Designing a Minibinder for a Streptomyces Acyl Carrier Protein

A lone tyrosine is the only aromatic residue in this binding site on the acyl carrier protein of Streptomyces bohaiensis. Beside it lies a hydrophobic patch of valine, proline and isoleucine, bordered by acidic side chains. All structures and binding outcomes described here are computed, and none comes from an assay.

Target sequence: MNDQHAAATAGPSEDERAVQDWVLERLAAHLEVPVEQLPEDAVFTEVGLSSIRAVELVTEIEEQYDLELSPVLLYDHPSVLEVARRVTEARRGVAAGADG

Starting binder, 64 residues: SRTRRERLLRKLREAGEILLRFLEKLENRSGGDSDVEEIRRVLREDADELFAYWEFLQEQEEQQ

This is the structural model for those sequences.
Amino acid sequence: MNDQHAAATAGPSEDERAVQDWVLERLAAHLEVPVEQLPEDAVFTEVGLSSIRAVELVTEIEEQYDLELSPVLLYDHPSVLEVARRVTEARRGVAAGADG
Amino acid sequence: SRTRRERLLRKLREAGEILLRFLEKLENRSGGDSDVEEIRRVLREDADELFAYWEFLQEQEEQQ
């Protein structure tokens, strides 16, 4: 009956930060550099991630979090922070749907 | 592993098909804009690479 949610937008930054940290580690592995040398919000094209490796990274994220992500993510604003936000939103959307 | 490879195959194809749709939309614009033509060239190269890698992985699967 009341489907209008006034959801708080200040989500749990710890969950999103955990995703961000994990994605950054995987990005560093693909680039073969220490993660400490990457900015926390690395932009994939700026750090030299190829399109093939970017798709591989998305596949790893899907496996890790049991999600389905559109490859459009790679072409909008492809950065570690943006991906972490999209993953966290996808996880919350699945949970919100189950609650309904 | 095999499950990871199958996910990658699906994702590579999805990404390549999305790029082809972007290229179709760019064809509706008039030529002569060098920035648009450069973007079109980059997207076509990316699509070609994604589909070539998809074929490579398919060939490996047939050998198993």

The binder's first helix runs from the target's Glu62 and Glu63, past Val55 and Pro71, to Tyr75. Its second helix meets the target's Ser51 and Ile52. Each mutant carries one substitution in the incumbent, the best binder so far, and is compared with it.

1. E14D shortens a first-helix glutamate that rests against the target's Pro71. With E14D in place, predicted binding is weaker than for the incumbent. Asp14 still touches Pro71, and the small contact shifts elsewhere offer no clear explanation. Aspartate favors helices less than glutamate does, and may hold its charge closer to the nonpolar ring.

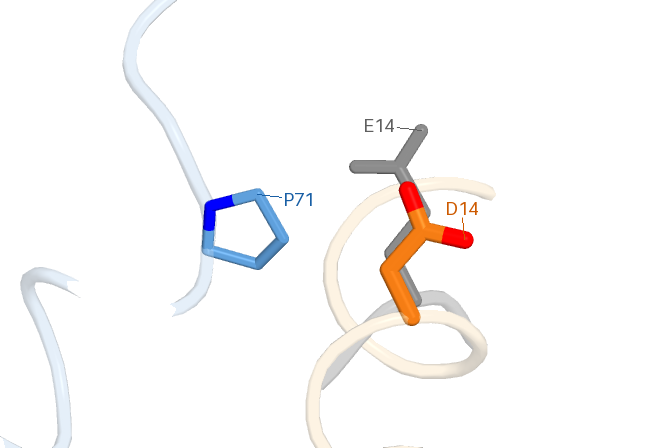
E14D beside the target's Pro71, with the old side chain in gray, the new one in orange and target residues in blue. These views use one predicted model apiece and draw its polar contacts as dashes; some don't hold up in repeat predictions, and the text doesn't count them.

2. L43F enlarges a second-helix leucine that has no steady contact with the target. For predicted binding, L43F is neutral. Phe43 also stays clear of the interface. The binder's Arg7 and Arg10 gain salt bridges to the target's Glu68, without evident benefit, and the incumbent stands.

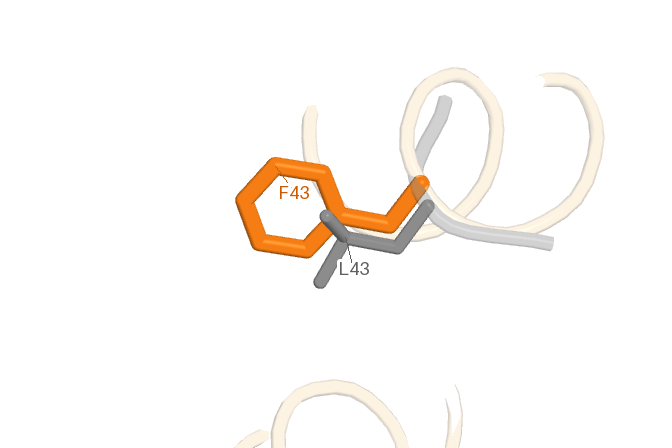
L43F, with no target residue close enough to draw.

3. K11E reverses a charge in the first helix. Lys11 lies against the target's Val55, Val58 and Pro71, forms a salt bridge with Glu62 and hydrogen-bonds to the Leu69 backbone. As for K11E, the binder is predicted to bind far worse. No reliable bound arrangement emerges. A carboxylate here would probably repel Glu62, and cannot donate the hydrogen bond.

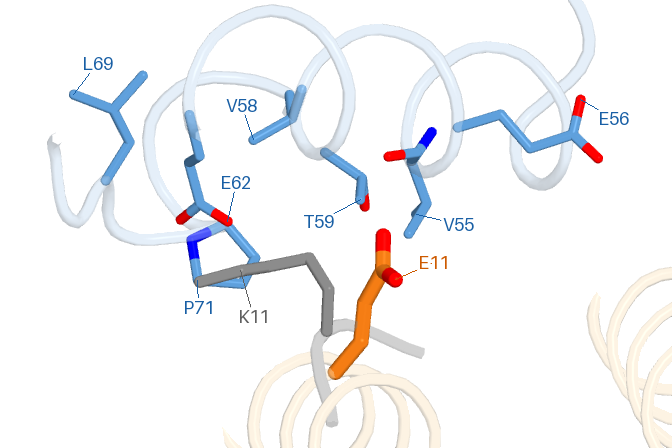
K11E laid onto the earlier design's pose, near the target's Val55, Val58, Glu62, Leu69 and Pro71.

4. L8P replaces a first-helix leucine that sits against the target's Val55 and Glu56. The computed outcome of L8P for engagement of the target is a large loss. The mutant cannot be placed with confidence. Proline lacks the amide hydrogen that a helix needs, so it probably distorts the main binding helix as well as removing leucine's hydrophobic contact.

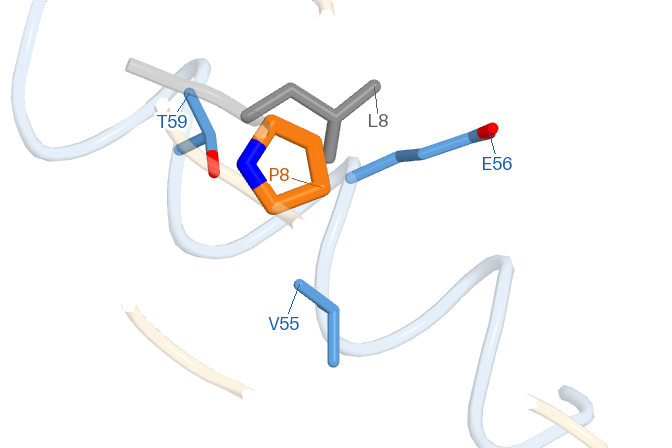
L8P near the target's Val55, Glu56 and Thr59.

5. L19Q puts a polar amide where the binder's leucine touches the target's Tyr75. The predicted result is a loss of affinity, so Leu19 stays. Gln19 keeps that contact and hydrogen-bonds to both Tyr75 and the target's Ser51. These bonds probably fail to repay the cost of stripping water from an amide and giving up a hydrophobic side chain.

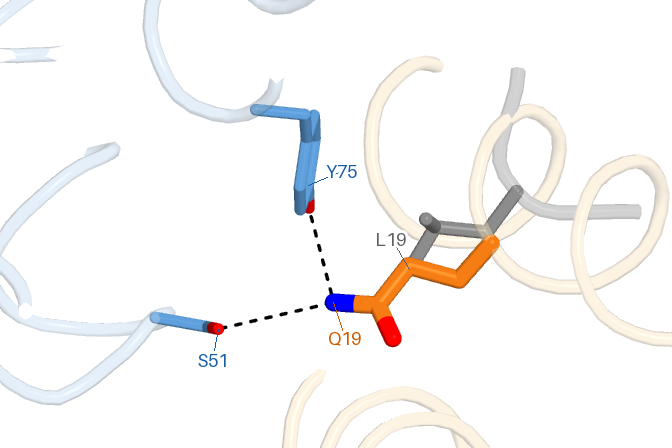
L19Q with the target's Ser51 and Tyr75.

6. R4Y exchanges an arginine near the start of the first helix, touching the target's Glu63, for an aromatic residue. With R4Y in place, predicted binding is stronger, and this mutant becomes the incumbent. Tyr4 spreads across the target's Thr59, Glu60 and Glu63, while the binder's Arg7 gains a salt bridge to the target's Asp66. The ring probably helps by covering the nonpolar parts of these polar side chains.

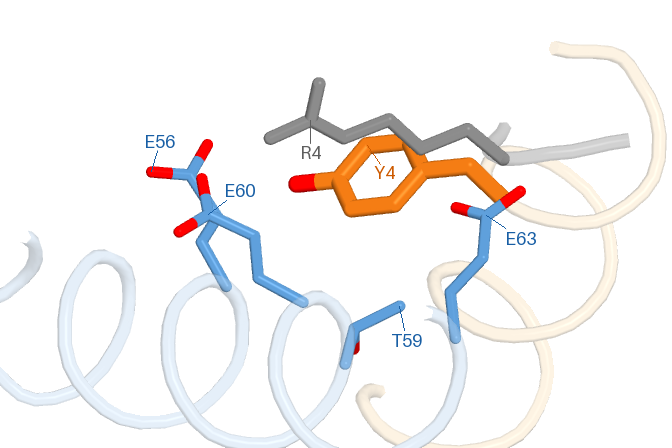
R4Y with the target's Glu56, Thr59, Glu60 and Glu63.

7. R7Y makes the same exchange one turn along the helix. Arg7 touches the target's Glu63, forms salt bridges with Glu62 and Asp66, and hydrogen-bonds to the Leu67 backbone. For predicted binding, R7Y is severely detrimental. No dependable complex is obtained. Tyrosine presumably cannot replace a charged group that serves several acceptors at once.

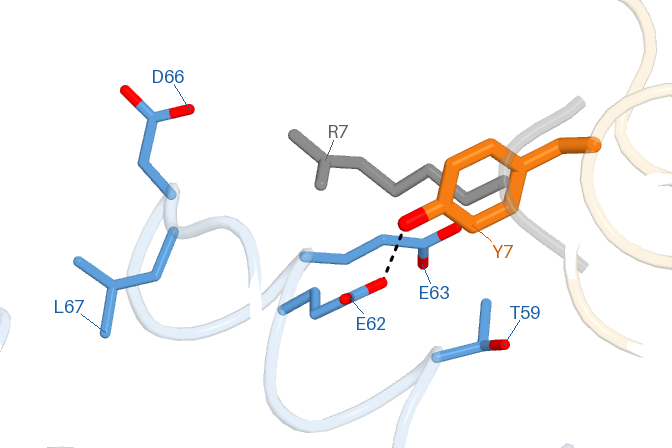
R7Y near the target's Glu62, Glu63, Asp66 and Leu67.

8. E14Q removes the charge from the binder's glutamate on the target's Pro71 while preserving its length. As for E14Q, the binder is expected to bind better, and the substitution joins Tyr4 in the incumbent. Gln14 keeps the Pro71 contact, and the binder's Lys11 regains a contact with the target's Val55. Taken with E14D, this suggests that a long, neutral side chain best suits a proline on an acidic surface.

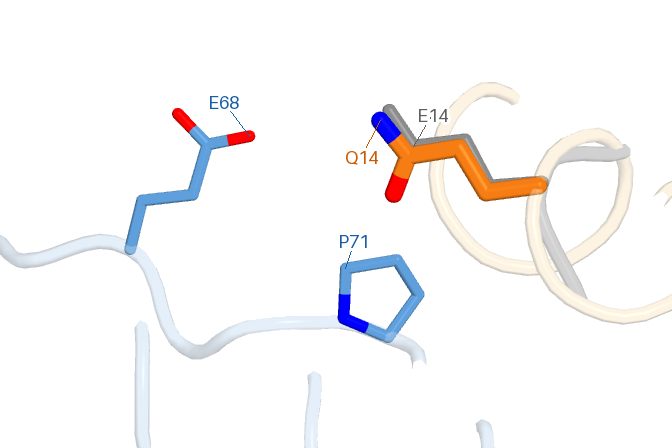
E14Q with the target's Glu68 and Pro71.

9. K11Y puts a ring in place of the lysine that touches the target's Val55 and Pro71 and bonds to Glu62 and the Leu69 backbone. The computed outcome of K11Y is a loss of binding. Tyr11 reaches further, adding contacts with the target's Val58, Ser70 and Leu74 and a hydrogen bond to the Ser70 backbone. The wider contact apparently does not compensate for leaving Glu62 without a polar partner at this position.

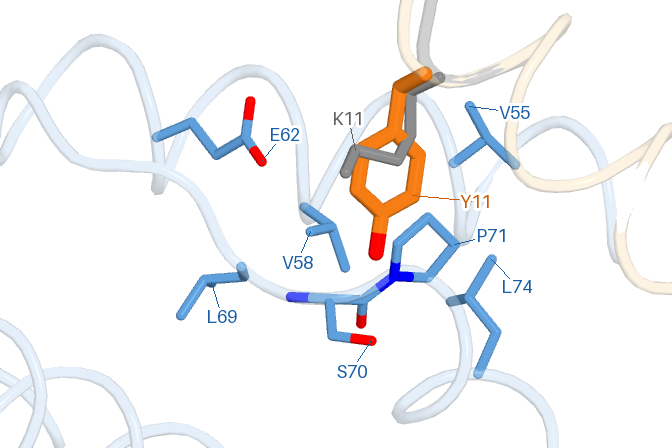
K11Y among the target's Val55, Val58, Glu62, Ser70, Pro71 and Leu74.

10. Y4A trims away the binder's ring that covers the target's Thr59, Glu60 and Glu63. The prediction for Y4A is lower affinity. Ala4 only grazes Glu63, and further along the helix Ala15 loses contact with the target's Tyr75. This supports the inference that the ring contributes by covering surface.

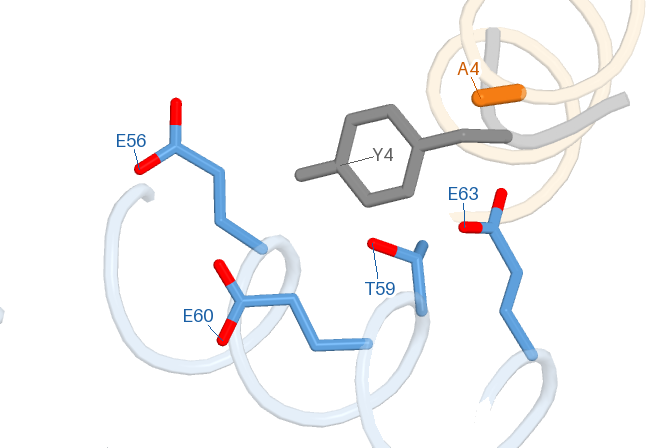
Y4A near the target's Thr59, Glu60 and Glu63.

11. K25E reverses the charge of a first-helix lysine with no lasting target contact. With K25E in place, predicted binding is about the same, and the incumbent is retained. Glu25 makes no steady contact either, and probably lies too far from the target's acids for its charge to matter.

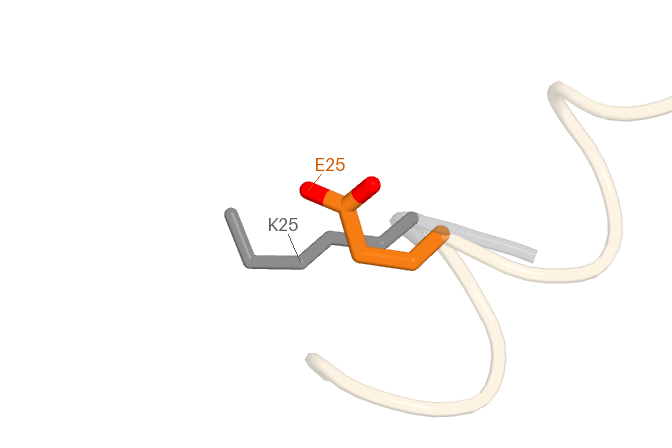
K25E, with no target residue within drawing distance.

12. Y4R restores the original arginine, now alongside Gln14, in place of the tyrosine spanning the target's Thr59, Glu60 and Glu63. For predicted binding, Y4R is strongly detrimental. Arg4 forms a salt bridge with Glu63 but touches neither of the other two, and the binder's Arg7 and Leu8 lose some packing. Broad coverage seems worth more here than an ion pair, though the contacts do not explain why the loss is so large.

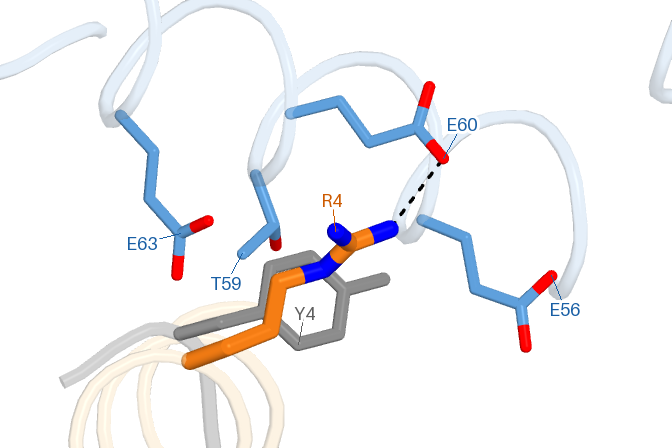
Y4R with the target's Thr59, Glu60 and Glu63.

13. R10K swaps one positive residue for another where the first helix only brushes the target's Glu68. As for R10K, the binder is predicted to bind about as well as before, and Arg10 stays. Lys10 forms a salt bridge with Glu68, while the binder's Phe22 loses contact with the target's Tyr75. A peripheral ion pair, competing with water, probably adds little.

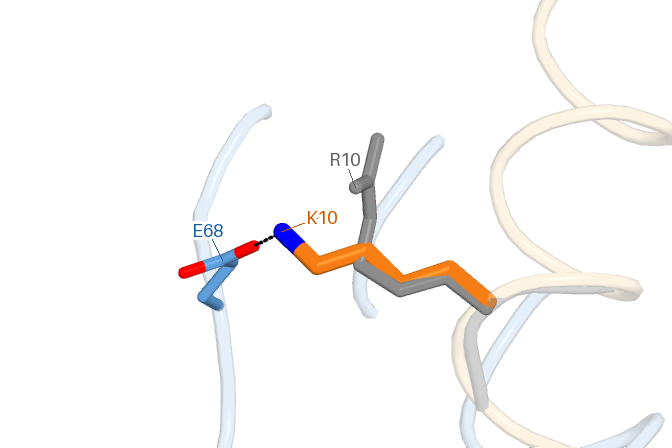
R10K beside the target's Glu68.

14. K11N places a short, neutral amide where lysine touches the target's Val55 and Pro71 and bonds to Glu62 and the Leu69 backbone. The computed outcome of K11N is essentially no change in binding, so Lys11 remains. Asn11 gives up the lysine's interactions but hydrogen-bonds to the target's Thr59 and Glu62. Positive charge thus appears dispensable here if the side chain still bonds to Glu62, which tyrosine does not do and glutamate is ill suited to do.

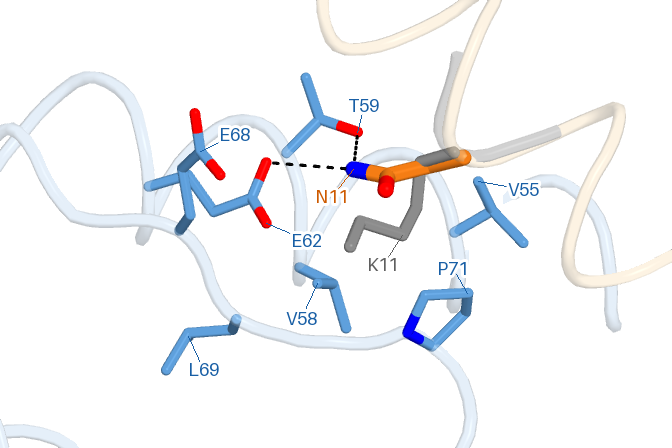
K11N near the target's Val55, Thr59, Glu62, Leu69 and Pro71.

15. F22R replaces a first-helix phenylalanine that leans on the target's Tyr75. The predicted outcome is a gain of affinity, and Arg22 enters the incumbent. It trades the aromatic contact for a salt bridge with the target's Asp76. At the other end of the site, the binder's Arg7 switches its salt bridge from the target's Asp66 to Glu62. The gain probably comes from pairing with Asp76 and adding positive charge opposite an acidic surface.

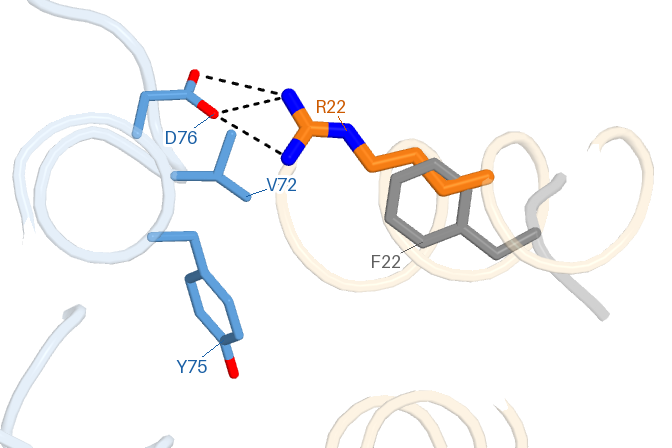
F22R with the target's Val72, Tyr75 and Asp76.

16. R7Y is tried in the binder carrying Arg22. Here Arg7 touches the target's Thr59 and Glu63, pairs with Glu62 and hydrogen-bonds to the Leu67 backbone. With R7Y in place, predicted binding is far weaker than for the incumbent. Again no credible complex emerges, suggesting that the bridge to Asp76 cannot make up for losing this polar anchor.

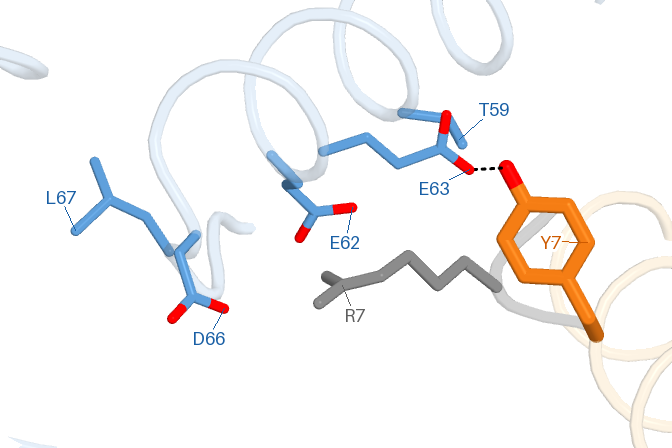
R7Y near the target's Thr59, Glu62, Glu63 and Leu67.

17. V36A shrinks a second-helix valine that has no steady target contact. For predicted binding, V36A is neutral, and it is not kept. Ala36 likewise stays off the interface, which probably explains why the change matters so little.

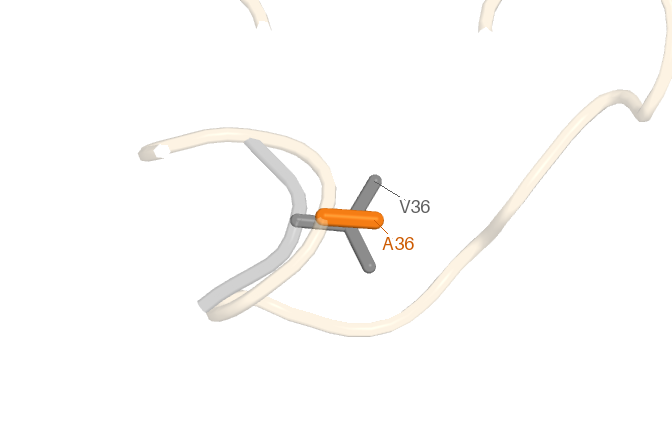
V36A, with no target residue near enough to show.

The best design overall combines R4Y, E14Q and F22R. It is predicted to bind far better than the starting binder, and its interface is modelled with confidence.

Final binder: SRTYRERLLRKLRQAGEILLRRLEKLENRSGGDSDVEEIRRVLREDADELFAYWEFLQEQEEQQ

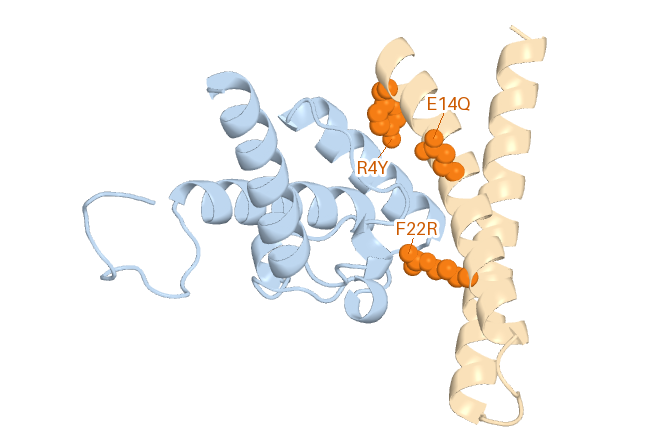
The final complex, with the target in pale blue, the binder in pale orange and the side chains that differ from the start as orange spheres.

Against this target, the predictions favor an unbroken first helix with hydrophobic contacts in the middle and well-placed polar groups on either side. Binder position 4 prefers tyrosine lying over the target's Thr59, Glu60 and Glu63. Position 7 favors arginine, bonding to the target's Glu62 and Leu67 backbone, and position 11 a polar partner for Glu62, either lysine or asparagine. Position 14 prefers neutral glutamine on the target's Pro71, position 19 leucine against Val72 and Tyr75, and position 22 arginine reaching Asp76.

The binder's Leu8, Leu12, Ala15 and Ile18 cover the target's Val55, Pro71 and Val72, while its Asp46, Glu49, Leu50 and Tyr53 settle around the target's Ser51 and Ile52. Of these, only Leu8 is varied, so the ideal side chains for the rest are unknown.

The predictions disfavor acids at binder positions 11 and 14, proline at 8, tyrosine at 7 or 11, glutamine at 19, and alanine or arginine at 4. The substitutions tried at 10, 25, 36 and 43 make little difference. An added contact is no guarantee of better predicted binding, because it must be worth more than the interaction it replaces.